# Design review: a nanobody against a Parcubacteria endonuclease

The starting design is a 120-residue nanobody that sits with its CDR2 and CDR3 loops against an endonuclease from an unclassified member of the Parcubacteria group.

Target sequence, possibly one domain of the protein: MYTVYIIQSVQDNSYYIGQTKNLEKRMAEHNRGLNRSTKSRGPWKLVYQREFSTRKESYKEEQRLKSFKKRSSLERIIHSGVEK

Starting nanobody: QVQLQESGGGLVQAGGSLRLSCAASGRTFSTEAMAWFRQTPGKEREFVAAIILQDDNTLYADSVKGRLTISRGNAKNTVSLQMNVLKPDDTAVYYCAALDLNRPVSPDYWGQGTQVTVSS

Folding the sequences together gives this model.
């Protein structure tokens, strides 16, 4: 299973979007400062996750989430996904 | 439920030091981090420092690096904030928080806060 996720910085409320086959391990890496893009803005809180059976589907969703220009559009997805 | 109790606040002259403590009680198995925030009247609560409980990795706001140090306390489920070279701008209510980082719909837990006042 491939997981597309969104994390939010506890420091400044900014978002980061990624995908992984092991969400637990990836979250630990973000919060240990092992990811160059996220290390300076930790701690990170998981706010959205969605699983896909193929890498192609997960990549497509990741790219879709990254394409949103407005924060409110992304936040709408986050609130819907948390309830699912 | 997690309950948090801060202690160690008070009045101190600029350049002085204080050590805040926070004791967590109750069930904490979902908590991945403990953090300190501060708030002045009329402003949003500001991140100060955090410690990741699994590996003691620490994170600091730029405004406090080199002056404030978060660490585990000697007592179980306790964290401390050592505050050195205090400035009047550090005057605030300091809150301890227990954070669940891995669940999207998980509440964070907050203490009641402790006042720190730095006089010039």
């Amino acid at each position: 299973m491939y997981t597309v996720y969104i994390i939010q910085s506890v420091q400044d409320n900014s978002y980061y979007i990624g995908q992984t086959k092991n969400l637990e391990k990836r979250m630990a890496e973000h919060n240990r400062g092992l990811n160059r893009s996220t290390k300076s803005r930790g701690p990170w809180k998981l706010v959205y996750q969605r699983e896909f059976s193929t890498r192609k589907e997960s990549y497509k969703e990741e790219q879709r989430l990254k394409s949103f220009k407005k924060r409110s559009s992304l936040e709408r997805i986050i609130h819907s996904g948390v309830e699912k | 439920q997690v309950q948090l109790q801060e202690s160690g606040g008070g009045l101190v002259q600029a350049g002085g030091s204080l050590r805040l403590s926070c004791a967590a009680s109750g069930r904490t198995f979902s908590t991945e981090a403990m953090a300190w925030f501060r708030q002045t009247p009329g402003k949003e609560r500001e991140f100060v420092a955090a410690i990741i409980l699994q590996d003691d990795n620490t994170l600091y706001a730029d405004s406090v690096k080199g002056r404030l140090t978060i660490s585990r306390g000697n007592a179980k489920n306790t964290v401390s904030l050592q505050m050195n070279v205090l400035k009047p701008d550090d005057t605030a209510v300091y809150y301890c928080a227990a954070l669940d980082l891995n669940r999207p719909v998980s509440p964070d837990y907050w203490g009641q806060g402790t006042q720190v006042t730095v006089s010039s």

Numbering is sequential along each chain, not by an antibody scheme. All structures and binding outcomes here are computed predictions, not measurements.

CDR3 lies along a target strand. Binder L101 rests on target P43, W44 and K45 and shares a backbone hydrogen bond with L46, while binder D108 forms a salt bridge with target K45. In CDR2, A50, I52 and L59 gather around target P43, and binder D55 and N57 reach target R32 and N31 on a helix. Framework residues F37 and F47 meet the target loop at V10.

## Variant 1: L to R at position 101

With L to R at position 101, the binder is predicted to bind far less tightly. Leucine lies against target P43, W44 and K45, whereas the arginine variant cannot be placed reliably. A long, charged side chain may be unwelcome beside that proline and lysine.

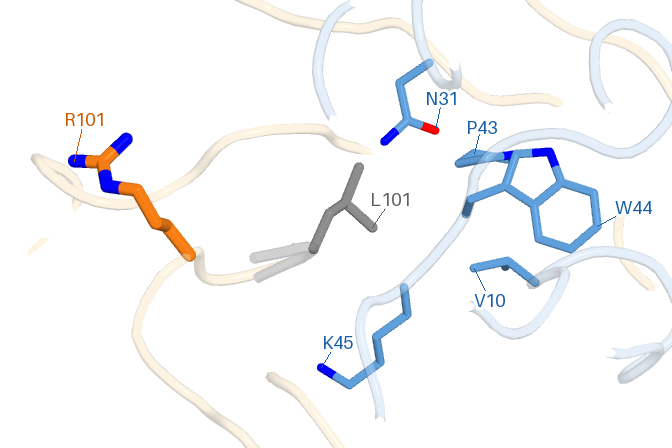
L to R at position 101, overlaid on the earlier pose, with the old side chain gray, the new one orange and target residues including P43, W44 and K45 blue. These views use one predicted model apiece and draw its polar contacts as dashes; the description keeps to bonds found in a majority of the models.

## Variant 2: D to S at position 55, N to D at position 57

With D to S at position 55 and N to D at position 57 in place, predicted binding stays about the same. CDR2 gives up its salt bridge to target R32 and its hydrogen bond to the N31 backbone, leaving only glancing contact. These polar links seem to contribute little, and the starting design remains the running best.

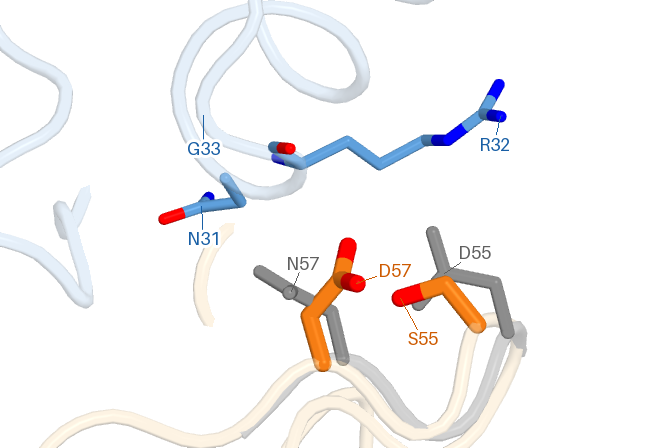
D to S at position 55 and N to D at position 57, beside target N31, R32 and G33.

## Variant 3: L to F at position 101, R to K at position 103

For L to F at position 101 with R to K at position 103, the computed verdict is strongly detrimental. No dependable binding pose emerges. Binder R103 only grazes target K45 and L46, so replacing the well-packed leucine is the likelier cause, although the two effects are not separated.

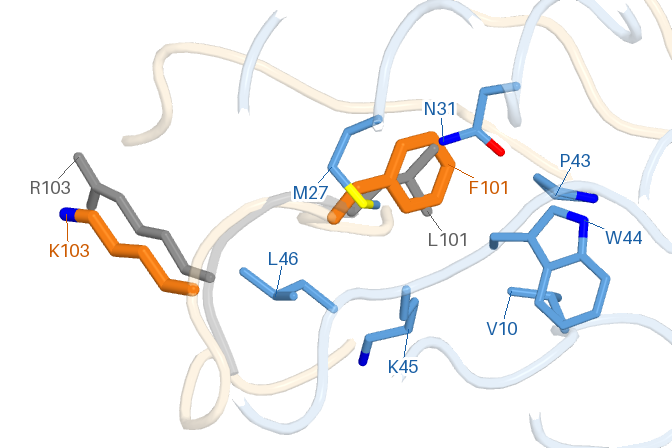
L to F at position 101 and R to K at position 103, near target P43, W44, K45 and L46.

## Variant 4: L to F at position 101, S to W at position 106

Incorporating L to F at position 101 and S to W at position 106 is expected to reduce affinity sharply. In the running best, the backbone of binder S106 hydrogen-bonds to target K45, which binder L101 also touches. The variant's placement is uncertain, so crowding by the two rings is only a possible explanation.

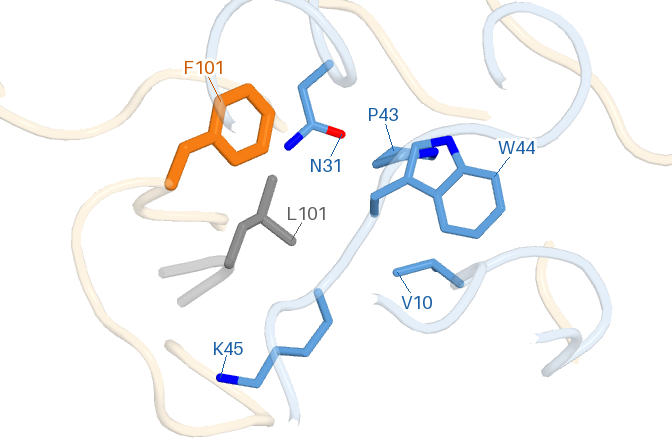
L to F at position 101, near target P43, W44 and K45.

## Variant 5: V to L at position 105

V to L at position 105 merits a look because it improves predicted binding, and it becomes the running best. The contacts do not readily explain why. Valine touches V82 on a target helix, while leucine has no consistent partner here. Elsewhere in CDR3, P104 gains target Y48 and binder L101 loses target W44, suggesting that the loop settles differently.

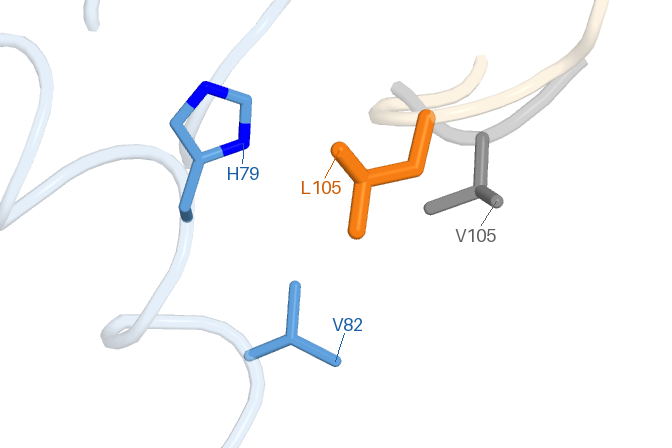
V to L at position 105, with target H79 and V82.

## Variant 6: I to T at position 52, P to I at position 104

With I to T at position 52 and P to I at position 104, the modelled binder appears to bind less tightly. Binder residue 52 loses its packing against target P43 and only brushes N31. Isoleucine at 104 keeps target L46, V47 and Y48 and adds Q49 and V82. That wider reach may be outweighed by lost nonpolar cover on P43, or by the loss of proline's stiffening of CDR3.

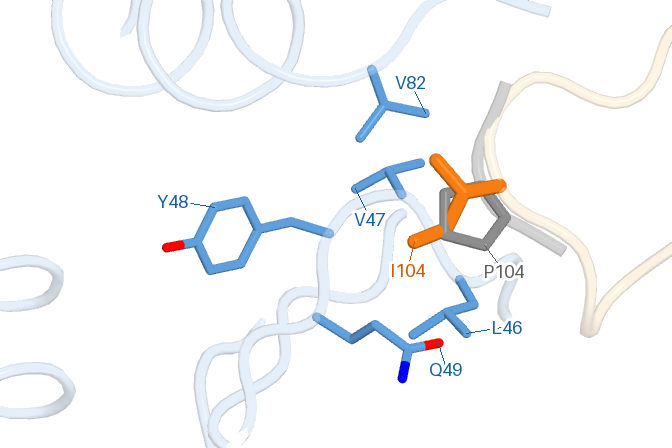
P to I at position 104, with target L46 through Q49 and V82.

## Variant 7: N to Y at position 57, D to N at position 100

With N to Y at position 57 and D to N at position 100 in place, the binder is predicted to bind better, and both are carried forward. At 57, a hydrogen bond to the target N31 backbone gives way to packing against N31 and R32 and a hydrogen bond to the R32 backbone. A broad ring plausibly suits this helix surface.

In CDR3, N100 makes a backbone hydrogen bond to target K45, which the aspartate scarcely reaches in the previous running best. Binder I52 loses its packing on target P43, and binder L101 and S106 lose their links to target K45. Neither substitution can be credited alone.

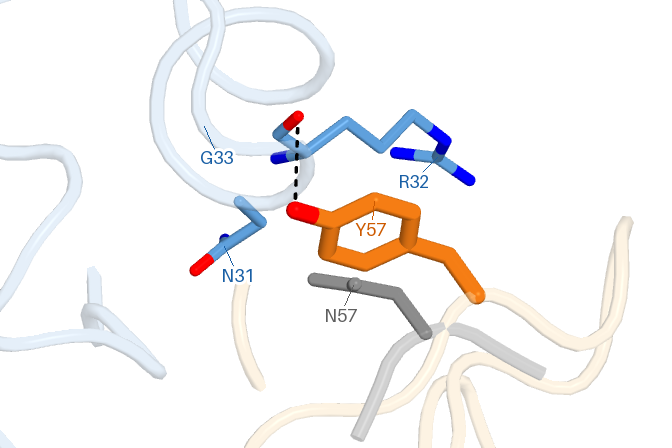
N to Y at position 57, beside target N31, R32 and G33.

## Variant 8: D to E at position 55, Y to Q at position 57

For D to E at position 55 with Y to Q at position 57, the predicted effect is detrimental. Glutamate keeps the salt bridge to target R32 and adds packing, and binder I52 picks up target N31 and P43. Glutamine, however, only skims target N31 through G33, so losing the tyrosine's packing and hydrogen bond is the likely cost.

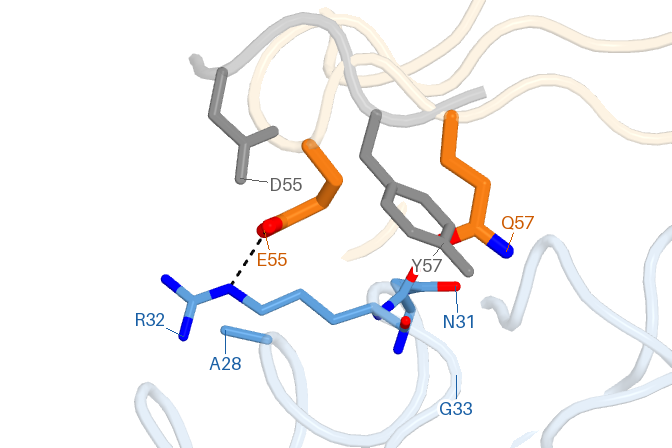
D to E at position 55 and Y to Q at position 57, near target N31, R32 and G33.

## Variant 9: L to E at position 59, L to Y at position 101

Introducing L to E at position 59 and L to Y at position 101 greatly reduces predicted affinity. Glutamate retains target G42 and P43 and adds S40. Tyrosine keeps the backbone bond to target L46 and adds packing on N31 and K45. Binder I52 regains target P43, but binder Y57 loses its hydrogen bond to target R32. These mostly added contacts explain the drop poorly; a charge against proline or strain from the larger ring may contribute.

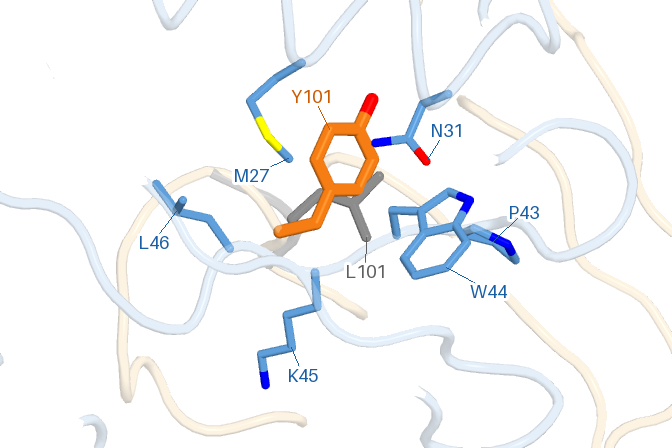
L to Y at position 101, with target N31 and P43 through L46.

## Variant 10: L to P at position 101

L to P at position 101 deserves attention because it severely impairs modelled binding. The backbone hydrogen bond with target L46 is present before and after, so the contacts offer no clear cause. Proline may distort CDR3 or leave empty some space that leucine fills.

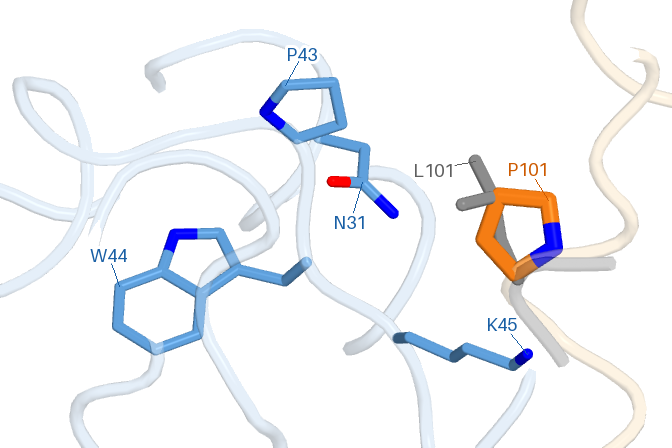
L to P at position 101, near target N31, P43, W44 and K45.

## Variant 11: L to Y at position 99, N to T at position 102

With L to Y at position 99 and N to T at position 102, the binder is predicted to bind more tightly, making this the running best. Binder L99 has no stable contact by this stage, whereas tyrosine lies against target V10 and K45. Its ring may bridge the valine and the hydrocarbon stem of the lysine. Binder residue 102 stays marginal, brushing target L46.

Binder A33 and I52 gain target P43, and binder Y57 gains target G33 while losing its hydrogen bond. Framework F47 lets go of target V10 and P43. The new tyrosine is the more obvious contributor, but it is not tested alone.

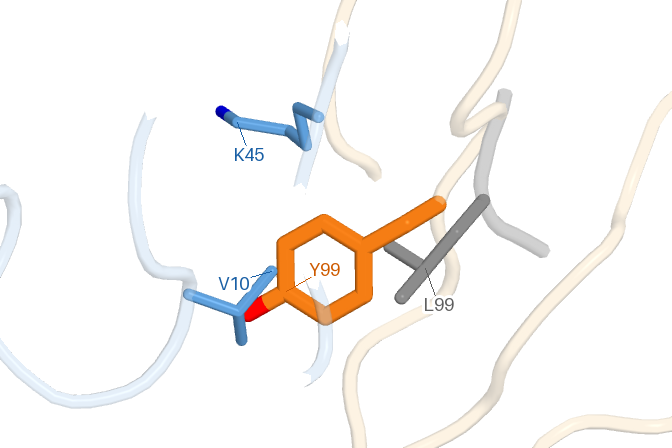
L to Y at position 99, with target V10 and K45.

## Variant 12: L to V at position 59

With L to V at position 59 in place, the binder is expected to bind about as well, and the running best keeps leucine. The shorter side chain holds target G42 but loses P43, as does binder A33. This part of the cover over P43 appears to have some slack.

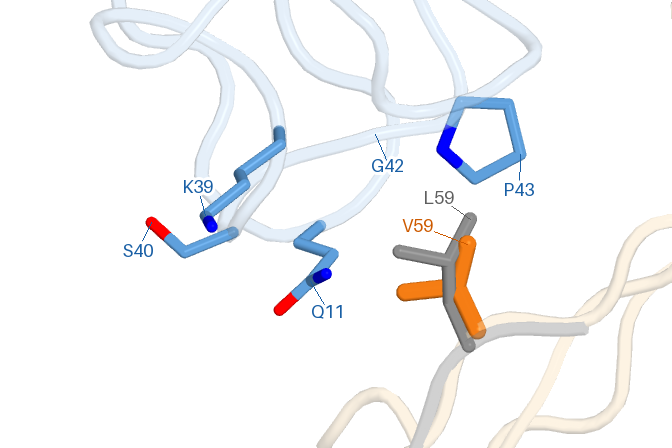
L to V at position 59, near target S40, G42 and P43.

## Variant 13: D to L at position 55

For D to L at position 55, the computed effect is essentially inconsequential, and aspartate stays. Leucine replaces the salt bridge to target R32 with packing against the same residue. Either the two interactions are of similar value or neither matters much, as is common for charge pairs exposed to water.

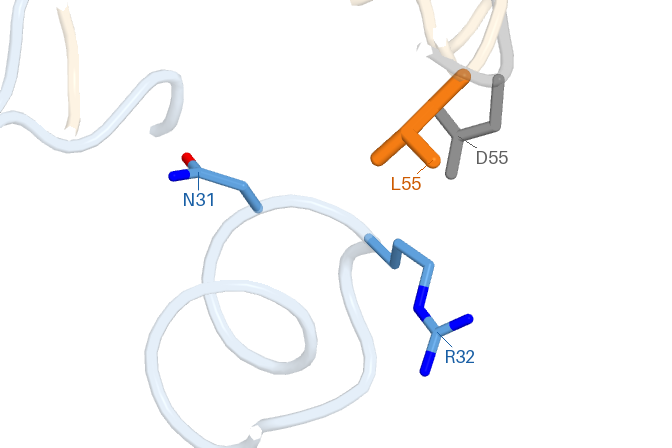
D to L at position 55, beside target N31 and R32.

## Variant 14: L to N at position 101

Incorporating L to N at position 101 is predicted to reduce affinity greatly. Leucine packs against target P43 and K45 and bonds to the L46 backbone, while the variant has no trustworthy pose. Asparagine is close to leucine in size but polar, which suggests that the site needs nonpolar character as well as fit.

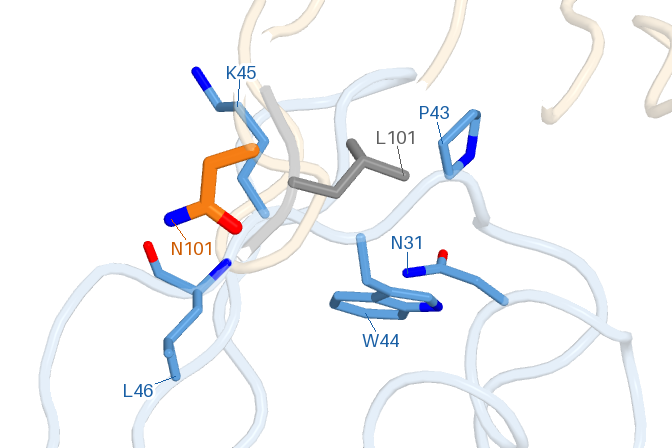
L to N at position 101, overlaid on the earlier pose, with target N31 and P43 through L46.

## Variant 15: L to Y at positions 101 and 105

L to Y at both positions 101 and 105 is worth a look because it markedly impairs predicted binding. At 105, leucine now touches target V82, and tyrosine does too. At 101, tyrosine keeps the backbone bond to target L46 but loses packing on P43 and K45, making this the likelier source of the large drop. Binder F47 gains contact with target P43 as binder A33 loses it.

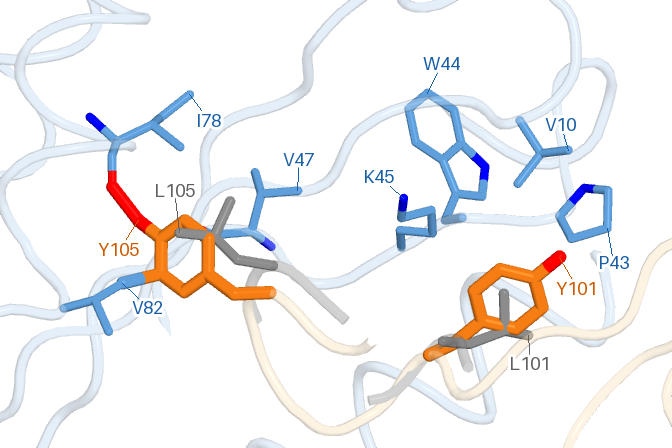
L to Y at positions 101 and 105, with target P43, K45, I78 and V82.

## Variant 16: D to E at position 55, Y to D at position 57

With D to E at position 55 and Y to D at position 57, the modelled binder appears to bind far less tightly. Glutamate touches target R32 without the salt bridge, and aspartate hardly meets the N31 through G33 surface that tyrosine covers. Aspartate at 57 is tolerated in variant 2, where there is no ring to lose, so the missing tyrosine probably matters more than the added charge.

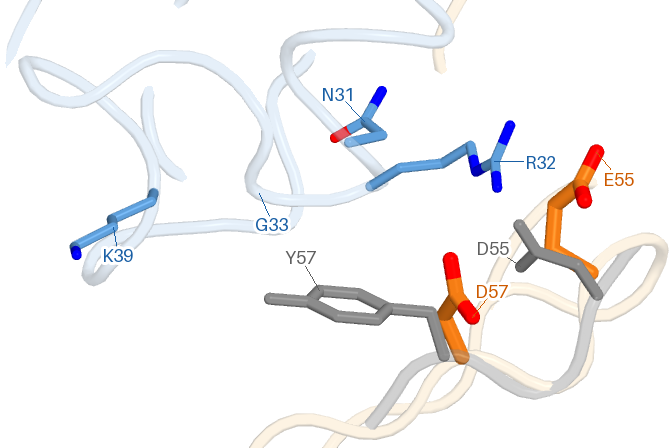
D to E at position 55 and Y to D at position 57, near target N31, R32, G33 and K39.

## Variant 17: L to F at position 59

With L to F at position 59 in place, predicted binding is about the same, and the running best stands. Phenylalanine keeps target G42 and P43 and extends to N31. Binder Y57 trades its packing on target N31 for a hydrogen bond to the R32 backbone, and binder A33 loses target P43. The gains and losses may simply cancel.

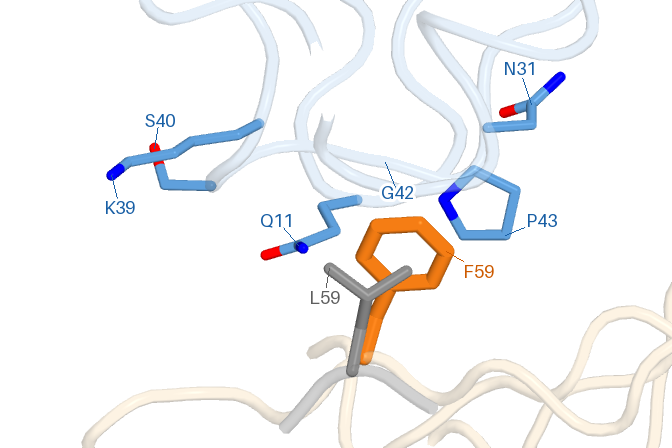
L to F at position 59, with target N31, G42 and P43.

## The final design and what the target wants

The best design overall is variant 11, which is predicted to bind far better than the start. It carries N to Y at position 57, L to Y at position 99, D to N at position 100, N to T at position 102 and V to L at position 105.

Final nanobody: QVQLQESGGGLVQAGGSLRLSCAASGRTFSTEAMAWFRQTPGKEREFVAAIILQDDYTLYADSVKGRLTISRGNAKNTVSLQMNVLKPDDTAVYYCAAYNLTRPLSPDYWGQGTQVTVSS

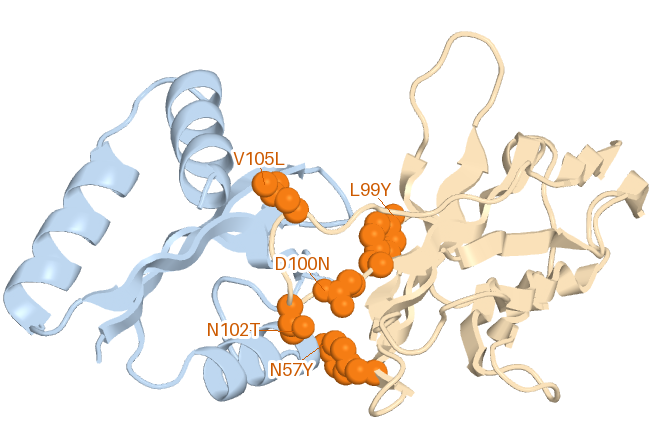
The final complex, with the target pale blue, the binder pale orange and side chains that differ from the start as orange spheres.

Above all, the predictions favor leucine at binder position 101, a medium-sized nonpolar residue against target P43 and K45 with its backbone paired to L46. Arginine, proline and asparagine each bring a large predicted loss, as does every combination containing phenylalanine or tyrosine there.

They also favor designs with tyrosine at 57, over target N31 through G33, and tyrosine at 99, against target V10 and K45, although each arrives with a second substitution. Leucine is preferred to valine at 105, near target V82. Binder I52 and P104 are best retained, since replacing them together lowers predicted binding. Binder F37 on target V10, binder A50 on target P43 and the salt bridge from binder D108 to target K45 appear in both the starting and final designs, but their importance is untested.

There is more freedom at binder position 55, where leucine serves about as well as aspartate, and at 59, where valine, leucine and phenylalanine are comparable. The changes to avoid on these predictions are replacing binder L101 and exchanging the ring at 57 for a smaller polar or acidic side chain.